Target, a carrier domain-containing protein from Paenibacillus: MNKFELVQSIISKIMNVPVEKVTLESVKSDFEHWDSLNQLNLVMELEAIFNVSIPIDEIANIDSVESILHILNSIHN

Starting antibody Fv: VH: QVQLVQSGAEVKKPGASVKVSCKAFGYTFLDYYIHWVRQAPGQGLEWVGWIYPESGQTKYAQKFQGRVTMTRDTSISTAYMELSRLRSDDTAVYYCARRQLGVPPQYLDVWGQGTMVTVSS VL: DIQMTQSPSSVSASVGDRVTIACRASQDISNRLNWYQQRPGKAPQLLIYAASNLQSGVPSRFSGSGSGTDFTLTINSLQPEDFATYYCQQYDDLPLTFGGGTKLEIK

Computed backbone of the complex, before any changes:
């Protein structure tokens, strides 16, 4: 699975939505259940699946699928 | 250093197809969208669509839906745009341009040199 | 689709002049507007992003302002290399749309 597909499945699981509802264009406001608790769950799952530590100052920047992918690319690059 | 290099000019007859290539240099090809924008002679800029090379996902402007196909070959860091059933009003310079992944601001920071496609009978 | 209207369509000016180019969106696009410069025979180049931020390497004589529907690009102390066509472009919604362009000619 590519990075997008992994992120897509993580958001689908945590936000309790069908996987096809998660697109490259998806933003936080598209998801009813994207609250403070699920922000933390999302960060933990991303760290576990991608085997990374997301800097605390980047966590606040997570507000969309694209922002997640950007952060993941910057850590690996 | 960072550069997009496009294939050469094409002359086509109405009804034919054209495939323009866009090879990326100096950056990680998978990490940026490739947008396609065209410019008819003496006219302004018109967005055709984008491809995200990592996933292969695409989005096309409605006026091109059904006639345009955007693809990529990740092994050679190259994006392609194919336009079928060409008409004379498809005569334009076709540009590829990259867009950084992430939240606003969204902008096309590096452009290819352009590929002239001429459609004439 | 969001229509972008530029004015003027062309302007003649002298080296050293201050030039202002207007761009109007058909709906509120917040600050989601970019400016590009296109020199004759060349690809467009990014000048300004998010209405007012200079791209790296762009001379400080260029500035952008505006929000909502009305935006301006200003060139202070026009130089000979500024002879080009200028395009605004919105990214608030797809399709991405560009203004019709403003051709800047040296007197």
């Amino acid at each position: 699975m590519n990075k997008f597909e992994l992120v897509q499945s993580i958001i689908s699981k945590i936000m309790n939505v069908p996987v096809e509802k998660v697109t490259l264009e998806s933003v936080k406001s598209d998801f009813e259940h994207w609250d403070s608790l699920n922000q933390l769950n999302l960060v933990m799952e991303l760290e576990a699946i991608f085997n990374v530590s997301i800097p605390i100052d980047e966590i606040a920047n997570i507000d969309s699928v694209e922002s997640i992918l950007h952060i993941l690319n910057s850590i690996h690059n | 250093q960072v550069q997009l290099v496009q294939s050469g000019a094409e002359v086509k007859k109405p009804g034919a197809s054209v495939k323009v290539s866009c090879k990326a240099f100096g950056y990680t090809f998978l990490d940026y969208y490739i947008h396609w924008v065209r410019q008819a002679p003496g006219q302004g800029l018109e967005w055709v669509g984008w491809i995200y090379p990592e996933s292969g996902q695409t989005k096309y402007a409605q006026k091109f839906q059904g006639r345009v196909t955007m693809t990529r070959d990740t092994s050679i860091s190259t994006a392609y745009m194919e336009l079928s059933r060409l008409r004379s009003d498809d005569t334009a310079v076709y540009y590829c341009a990259r867009r950084q992944l992430g939240v606003p601001p969204q902008y096309l920071d590096v452009w290819g040199q352009g590929t002239m496609v001429t459609v004439s009978s | 689709d969001i229509q972008m209207t530029q004015s003027p369509s062309s302007v003649s000016a002298s080296v050293g002049d201050r030039v202002t180019i207007a761009c109007r969106a058909s709906q509120d696009i917040s600050n989601r507007l970019n400016w590009y410069q296109q020199r004759p025979g060349k690809a467009p180049q990014l000048l300004i992003y998010a209405a007012s931020n200079l791209q790296s390497g762009v001379p400080s004589r260029f500035s952008g302002s505006g929000s909502g529907t009305d935006f301006t690009l200003t060139i202070n102390s026009l130089q000979p290399e500024d002879f080009a066509t200028y395009y605004c472009q919105q990214y608030d919604d797809l399709p991405l749309t560009f203004g019709g362009g403003t051709k800047l000619e040296i007197k």

The site comprised the target's helical residues K3, F4, E66, S67, L69, H70 and N73, along with loop residues N2, L24, E25 and N77. Binder residues are marked HC (heavy chain) or LC (light chain), and unmarked residues belong to the target. Numbering is sequential along each chain.

In the starting design, CDR-H2 covered N2, K3, F4, L24 and E25, CDR-H3 lay against E66, S67 and L69, and CDR-H1 reached L24, E66 and N73. Each variant was ranked against the best design so far. All structures and changes in binding were computed, not measured.

## Round 1: HC E54N

The predicted binding verdict on HC E54N was that it worsened sharply. The CDR-H2 glutamate had rested against N2 and K3 and hydrogen-bonded to the backbone of K3 and F4. The variant could not be placed reliably on the target. Asparagine is shorter and neutral, so it probably made a poorer partner for those backbone groups.

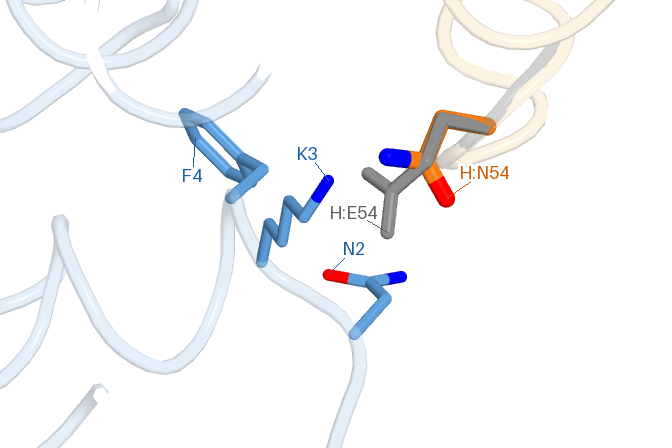
HC E54N overlaid on the earlier pose near N2, K3 and F4, with the old side chain gray, the new one orange and target residues blue. In every panel, a dashed line is a polar contact in that particular model; the text counts only contacts that most of the models share.

## Round 2: HC E54R

I'd call HC E54R a heavy loser for predicted binding. No dependable pose emerged. An arginine side chain cannot accept hydrogen bonds from backbone amides as glutamate can, and it would also have brought bulk and positive charge close to K3.

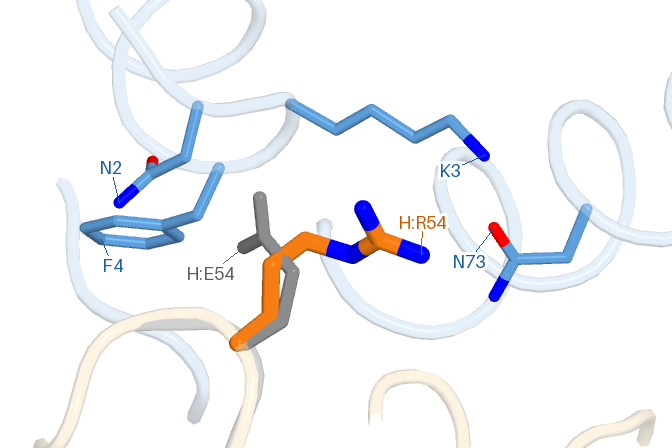
HC E54R superimposed on the earlier pose, with N2, K3, F4 and N73.

## Round 3: HC S55D

In the HC S55D variant, modelled recognition of the target was far poorer. The small CDR-H2 serine had sat against F4, whereas the variant's placement was uncertain. A carboxylate may have been costly beside that hydrophobic ring and the already negative HC E54.

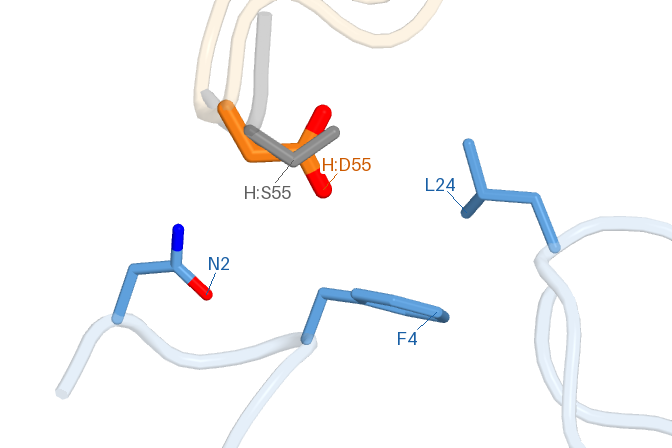
HC S55D beside N2, F4 and L24.

## Round 4: HC E54Q and HC L101K

Introducing HC E54Q with HC L101K gave a steep decline in predicted binding. The glutamate had held the backbone of K3 and F4, while the CDR-H3 leucine had leaned on E66 and L69. Neutralizing the first or charging the second could each have hurt, but this round gave no trustworthy pose and could not separate them.

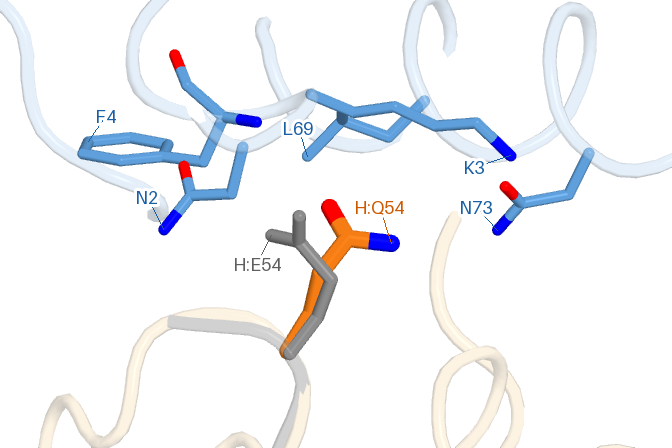
HC E54Q laid onto the earlier pose among N2, K3, F4, L69 and N73.

## Round 5: HC V103G

For HC V103G, the computed verdict was greatly improved binding. The CDR-H3 valine had contacted S67, and glycine only grazed E66. The gains appeared in CDR-H1, where the HC L30 backbone hydrogen-bonded to N73 and HC D31 settled against H70 with a hydrogen bond. Removing a branched side chain may have freed the loop and let the binder seat better. This became the best design so far, and HC G103 was carried forward.

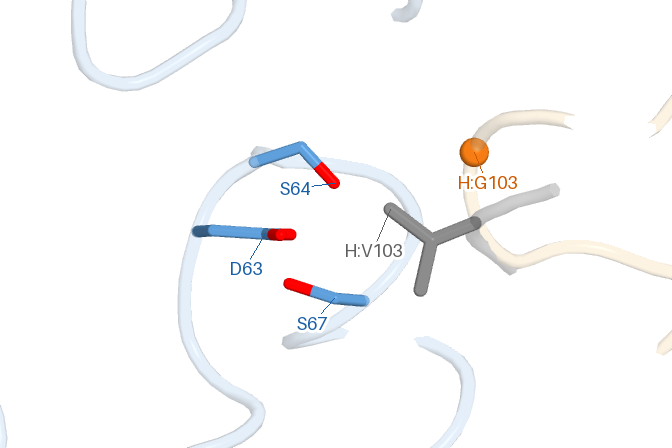
HC V103G with D63, S64 and S67.

## Round 6: HC Q106R

I'd rate HC Q106R a loser for expected binding. The CDR-H3 glutamine had made no lasting contact, and arginine formed a salt bridge with E66. However, HC L30 lost its bond to N73 and HC D31 let go of H70. E66 already had a positive partner in HC R99, so another probably added too little to offset the disturbance to CDR-H1.

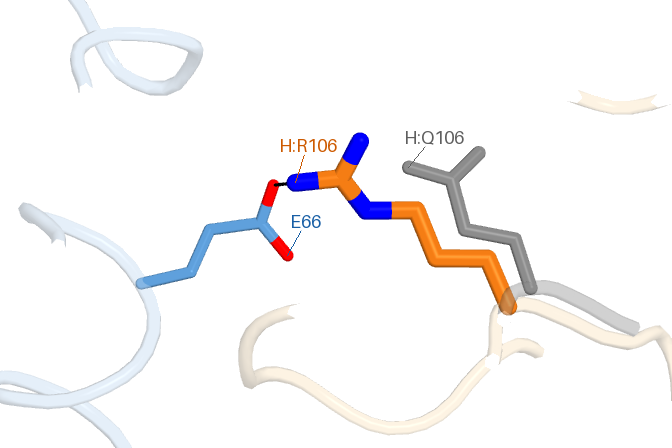
HC Q106R and the target's E66.

## Round 7: HC L101F

With HC L101F, predicted recognition of the target was much poorer. Leucine had fitted against E66, L69 and H70 in the best design so far, but the variant had no well-defined bound position. Phenylalanine is also hydrophobic, which suggested that its larger, flat ring was the wrong shape for this helical surface.

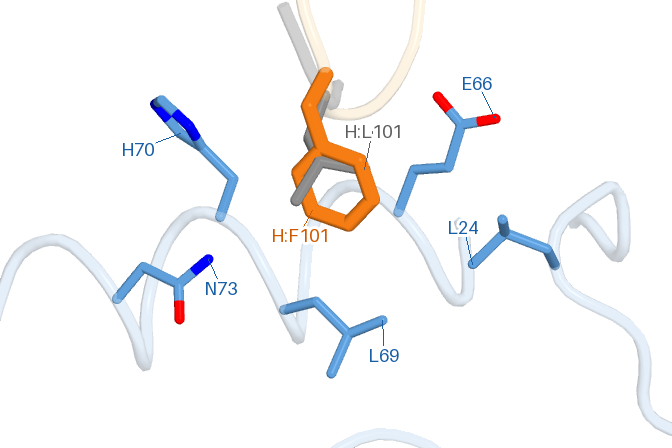
HC L101F among L24, E66, L69, H70 and N73.

## Round 8: HC E54Q

Introducing HC E54Q alone brought a large drop in computed binding. The complex could not be modelled with confidence. Glutamine keeps the length with which glutamate had reached N2, K3 and F4, but lacks its charge. Taken with the asparagine and arginine results, this pointed to a need for the carboxylate itself, a group well suited to the exposed backbone amides at the start of a helix.

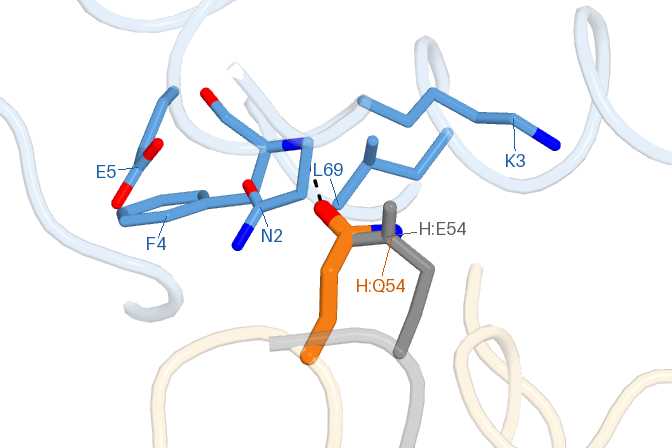
HC E54Q near N2, K3, F4, E5 and L69.

## Round 9: HC Y52M

The verdict on HC Y52M was that modelled binding worsened greatly. The CDR-H2 tyrosine had lain against both L24 and L69. With no reliable pose for the variant, the cause could only be inferred: flexible methionine probably could not replace a broad, rigid ring across these leucines.

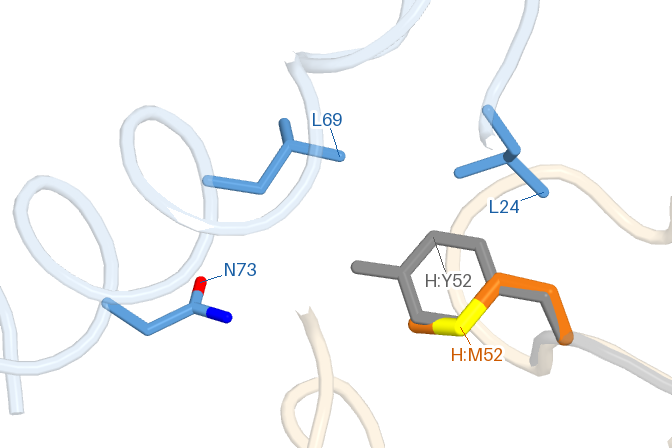
HC Y52M overlaid on the earlier pose, with L24, L69 and N73.

## Round 10: HC Y33N

I'd call HC Y33N a loser by a wide margin for predicted binding. This CDR-H1 tyrosine had pressed against L24 and E66 while hydrogen-bonding to the latter. The variant's contacts remained unresolved. Asparagine can form hydrogen bonds too, but it likely lacked the reach and nonpolar surface to do both jobs.

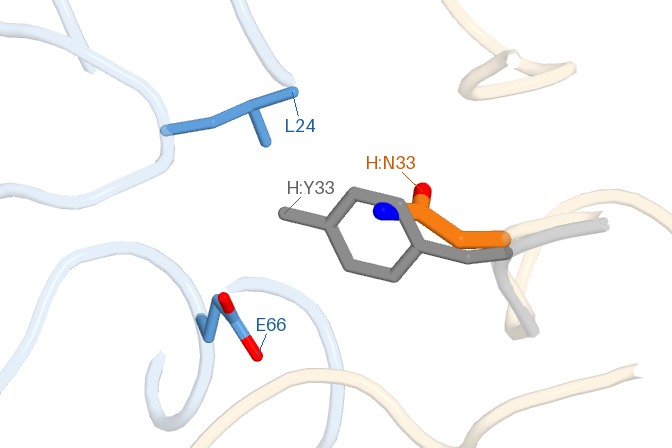
HC Y33N superimposed on the earlier pose beside L24 and E66.

## Round 11: HC T28N and HC L30F

In the variant with HC T28N and HC L30F, computed recognition of the target was better. HC position 28 exchanged a faint contact with N77 for one with N73, and HC position 30 kept its backbone hydrogen bond to N73. These small CDR-H1 differences did not explain the gain, and neither substitution could be credited alone. Both were carried forward in the new best design so far.

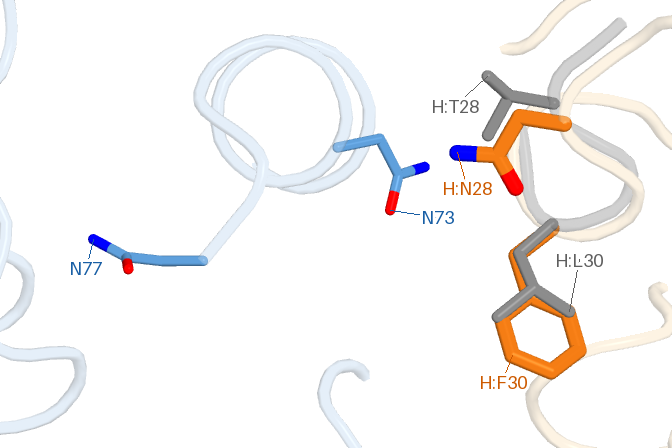
HC T28N and HC L30F with N73 and N77.

## Round 12: LC L94Y

Introducing LC L94Y yielded an improvement in predicted binding. The CDR-L3 leucine had had no consistent partner, whereas tyrosine lay against E25 and hydrogen-bonded to it. Its greater reach and hydroxyl plausibly suited this acidic loop residue. Elsewhere, HC K59 lost its salt bridge to E25, and HC E54 traded its bond to the F4 backbone for a salt bridge with K3. The substitution was kept, making this the best design so far.

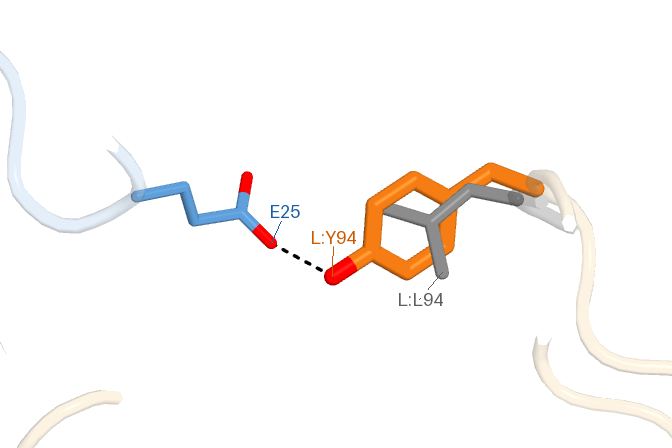
LC L94Y next to E25.

## Round 13: HC W50F and HC K59E

For HC W50F with HC K59E, the predicted verdict was much weaker binding. In CDR-H2, tryptophan had covered L24, but the smaller phenylalanine merely brushed E25. The lysine, by then only just touching E25, gave way to a negative charge close to that carboxylate. LC Y94 lost hold of E25, and HC E54 switched from the K3 salt bridge back to the F4 backbone. Repulsion and lost packing were both plausible causes, and neither substitution was tested alone.

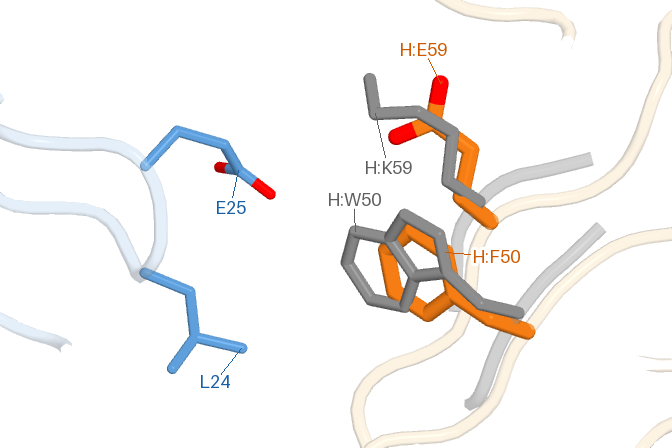
HC W50F and HC K59E with L24 and E25.

## Round 14: HC L101V

I'd count HC L101V a loser for modelled binding. Leucine had spanned E66, L69 and H70, while valine packed only against L69 and made a backbone hydrogen bond to H70. The bonds from HC F30 to N73 and HC D31 to H70 disappeared, as did the salt bridge from HC E54 to K3. HC E54 regained the F4 backbone and HC K59 its bridge to E25, without making up the difference. Alongside the phenylalanine result, this suggested that leucine's size and shape mattered.

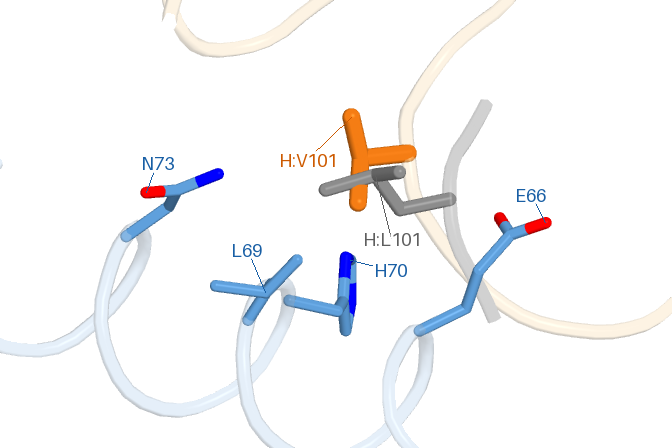
HC L101V among E66, L69, H70 and N73.

## Round 15: HC F30H

In the HC F30H variant, expected recognition of the target was poorer. The backbone hydrogen bond to N73 survived, but HC E54 lost its salt bridge with K3. The local contacts did not account for the decline, although the more polar ring may have altered how CDR-H1 supported CDR-H2. Phenylalanine was retained.

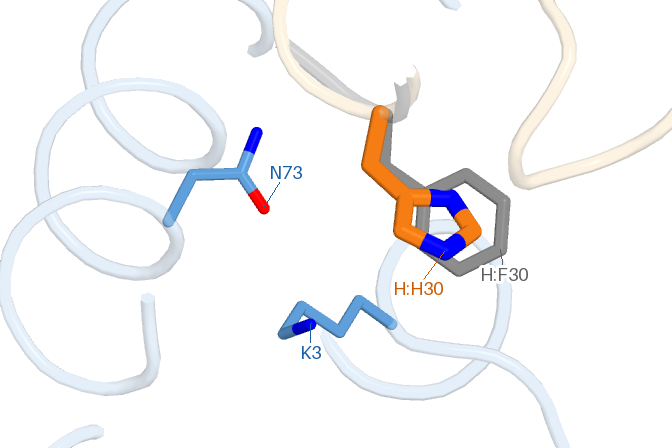
HC F30H with K3 and N73.

## The overall best design

The top-ranked variant came from round 12: VH: QVQLVQSGAEVKKPGASVKVSCKAFGYNFFDYYIHWVRQAPGQGLEWVGWIYPESGQTKYAQKFQGRVTMTRDTSISTAYMELSRLRSDDTAVYYCARRQLGGPPQYLDVWGQGTMVTVSS VL: DIQMTQSPSSVSASVGDRVTIACRASQDISNRLNWYQQRPGKAPQLLIYAASNLQSGVPSRFSGSGSGTDFTLTINSLQPEDFATYYCQQYDDYPLTFGGGTKLEIK

It carried HC T28N, HC L30F, HC V103G and LC L94Y. It was predicted to bind far better than the start, and its interface was modelled with confidence.

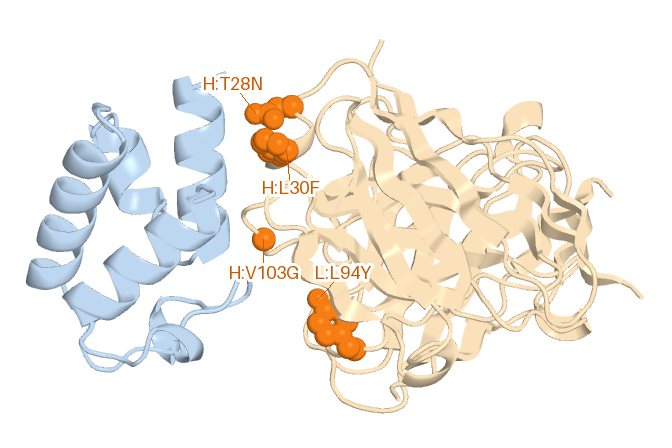
The whole final complex, with the target pale blue, the binder pale orange and side chains that differ from the start as orange spheres.

## What this target wants

The predictions favored glutamate at HC 54 against N2 and K3, with a small, neutral serine at HC 55 beside F4. They favored tyrosine at HC 33 for L24 and E66, tyrosine at HC 52 for L24 and L69, and leucine at HC 101 across E66, L69 and H70. Glycine ranked well above valine at HC 103, and tyrosine above leucine at LC 94, facing E25. HC N28 and HC F30 helped as a pair.

HC W50 covered L24 but was never varied alone. Other modelled contacts went untested: HC D31 with H70 and N73, HC Q57 with F4 and L24, and HC R99 and the HC G102 backbone with E66.

The predictions argued against neutralizing or reversing the charge at HC 54, putting aspartate at HC 55, replacing the rings at HC 33 or HC 52, and resizing HC 101. They also disfavored histidine at HC 30, a smaller ring at HC 50 combined with an acid at HC 59, and arginine at HC 106, whose added salt bridge came at the expense of contacts with H70 and N73.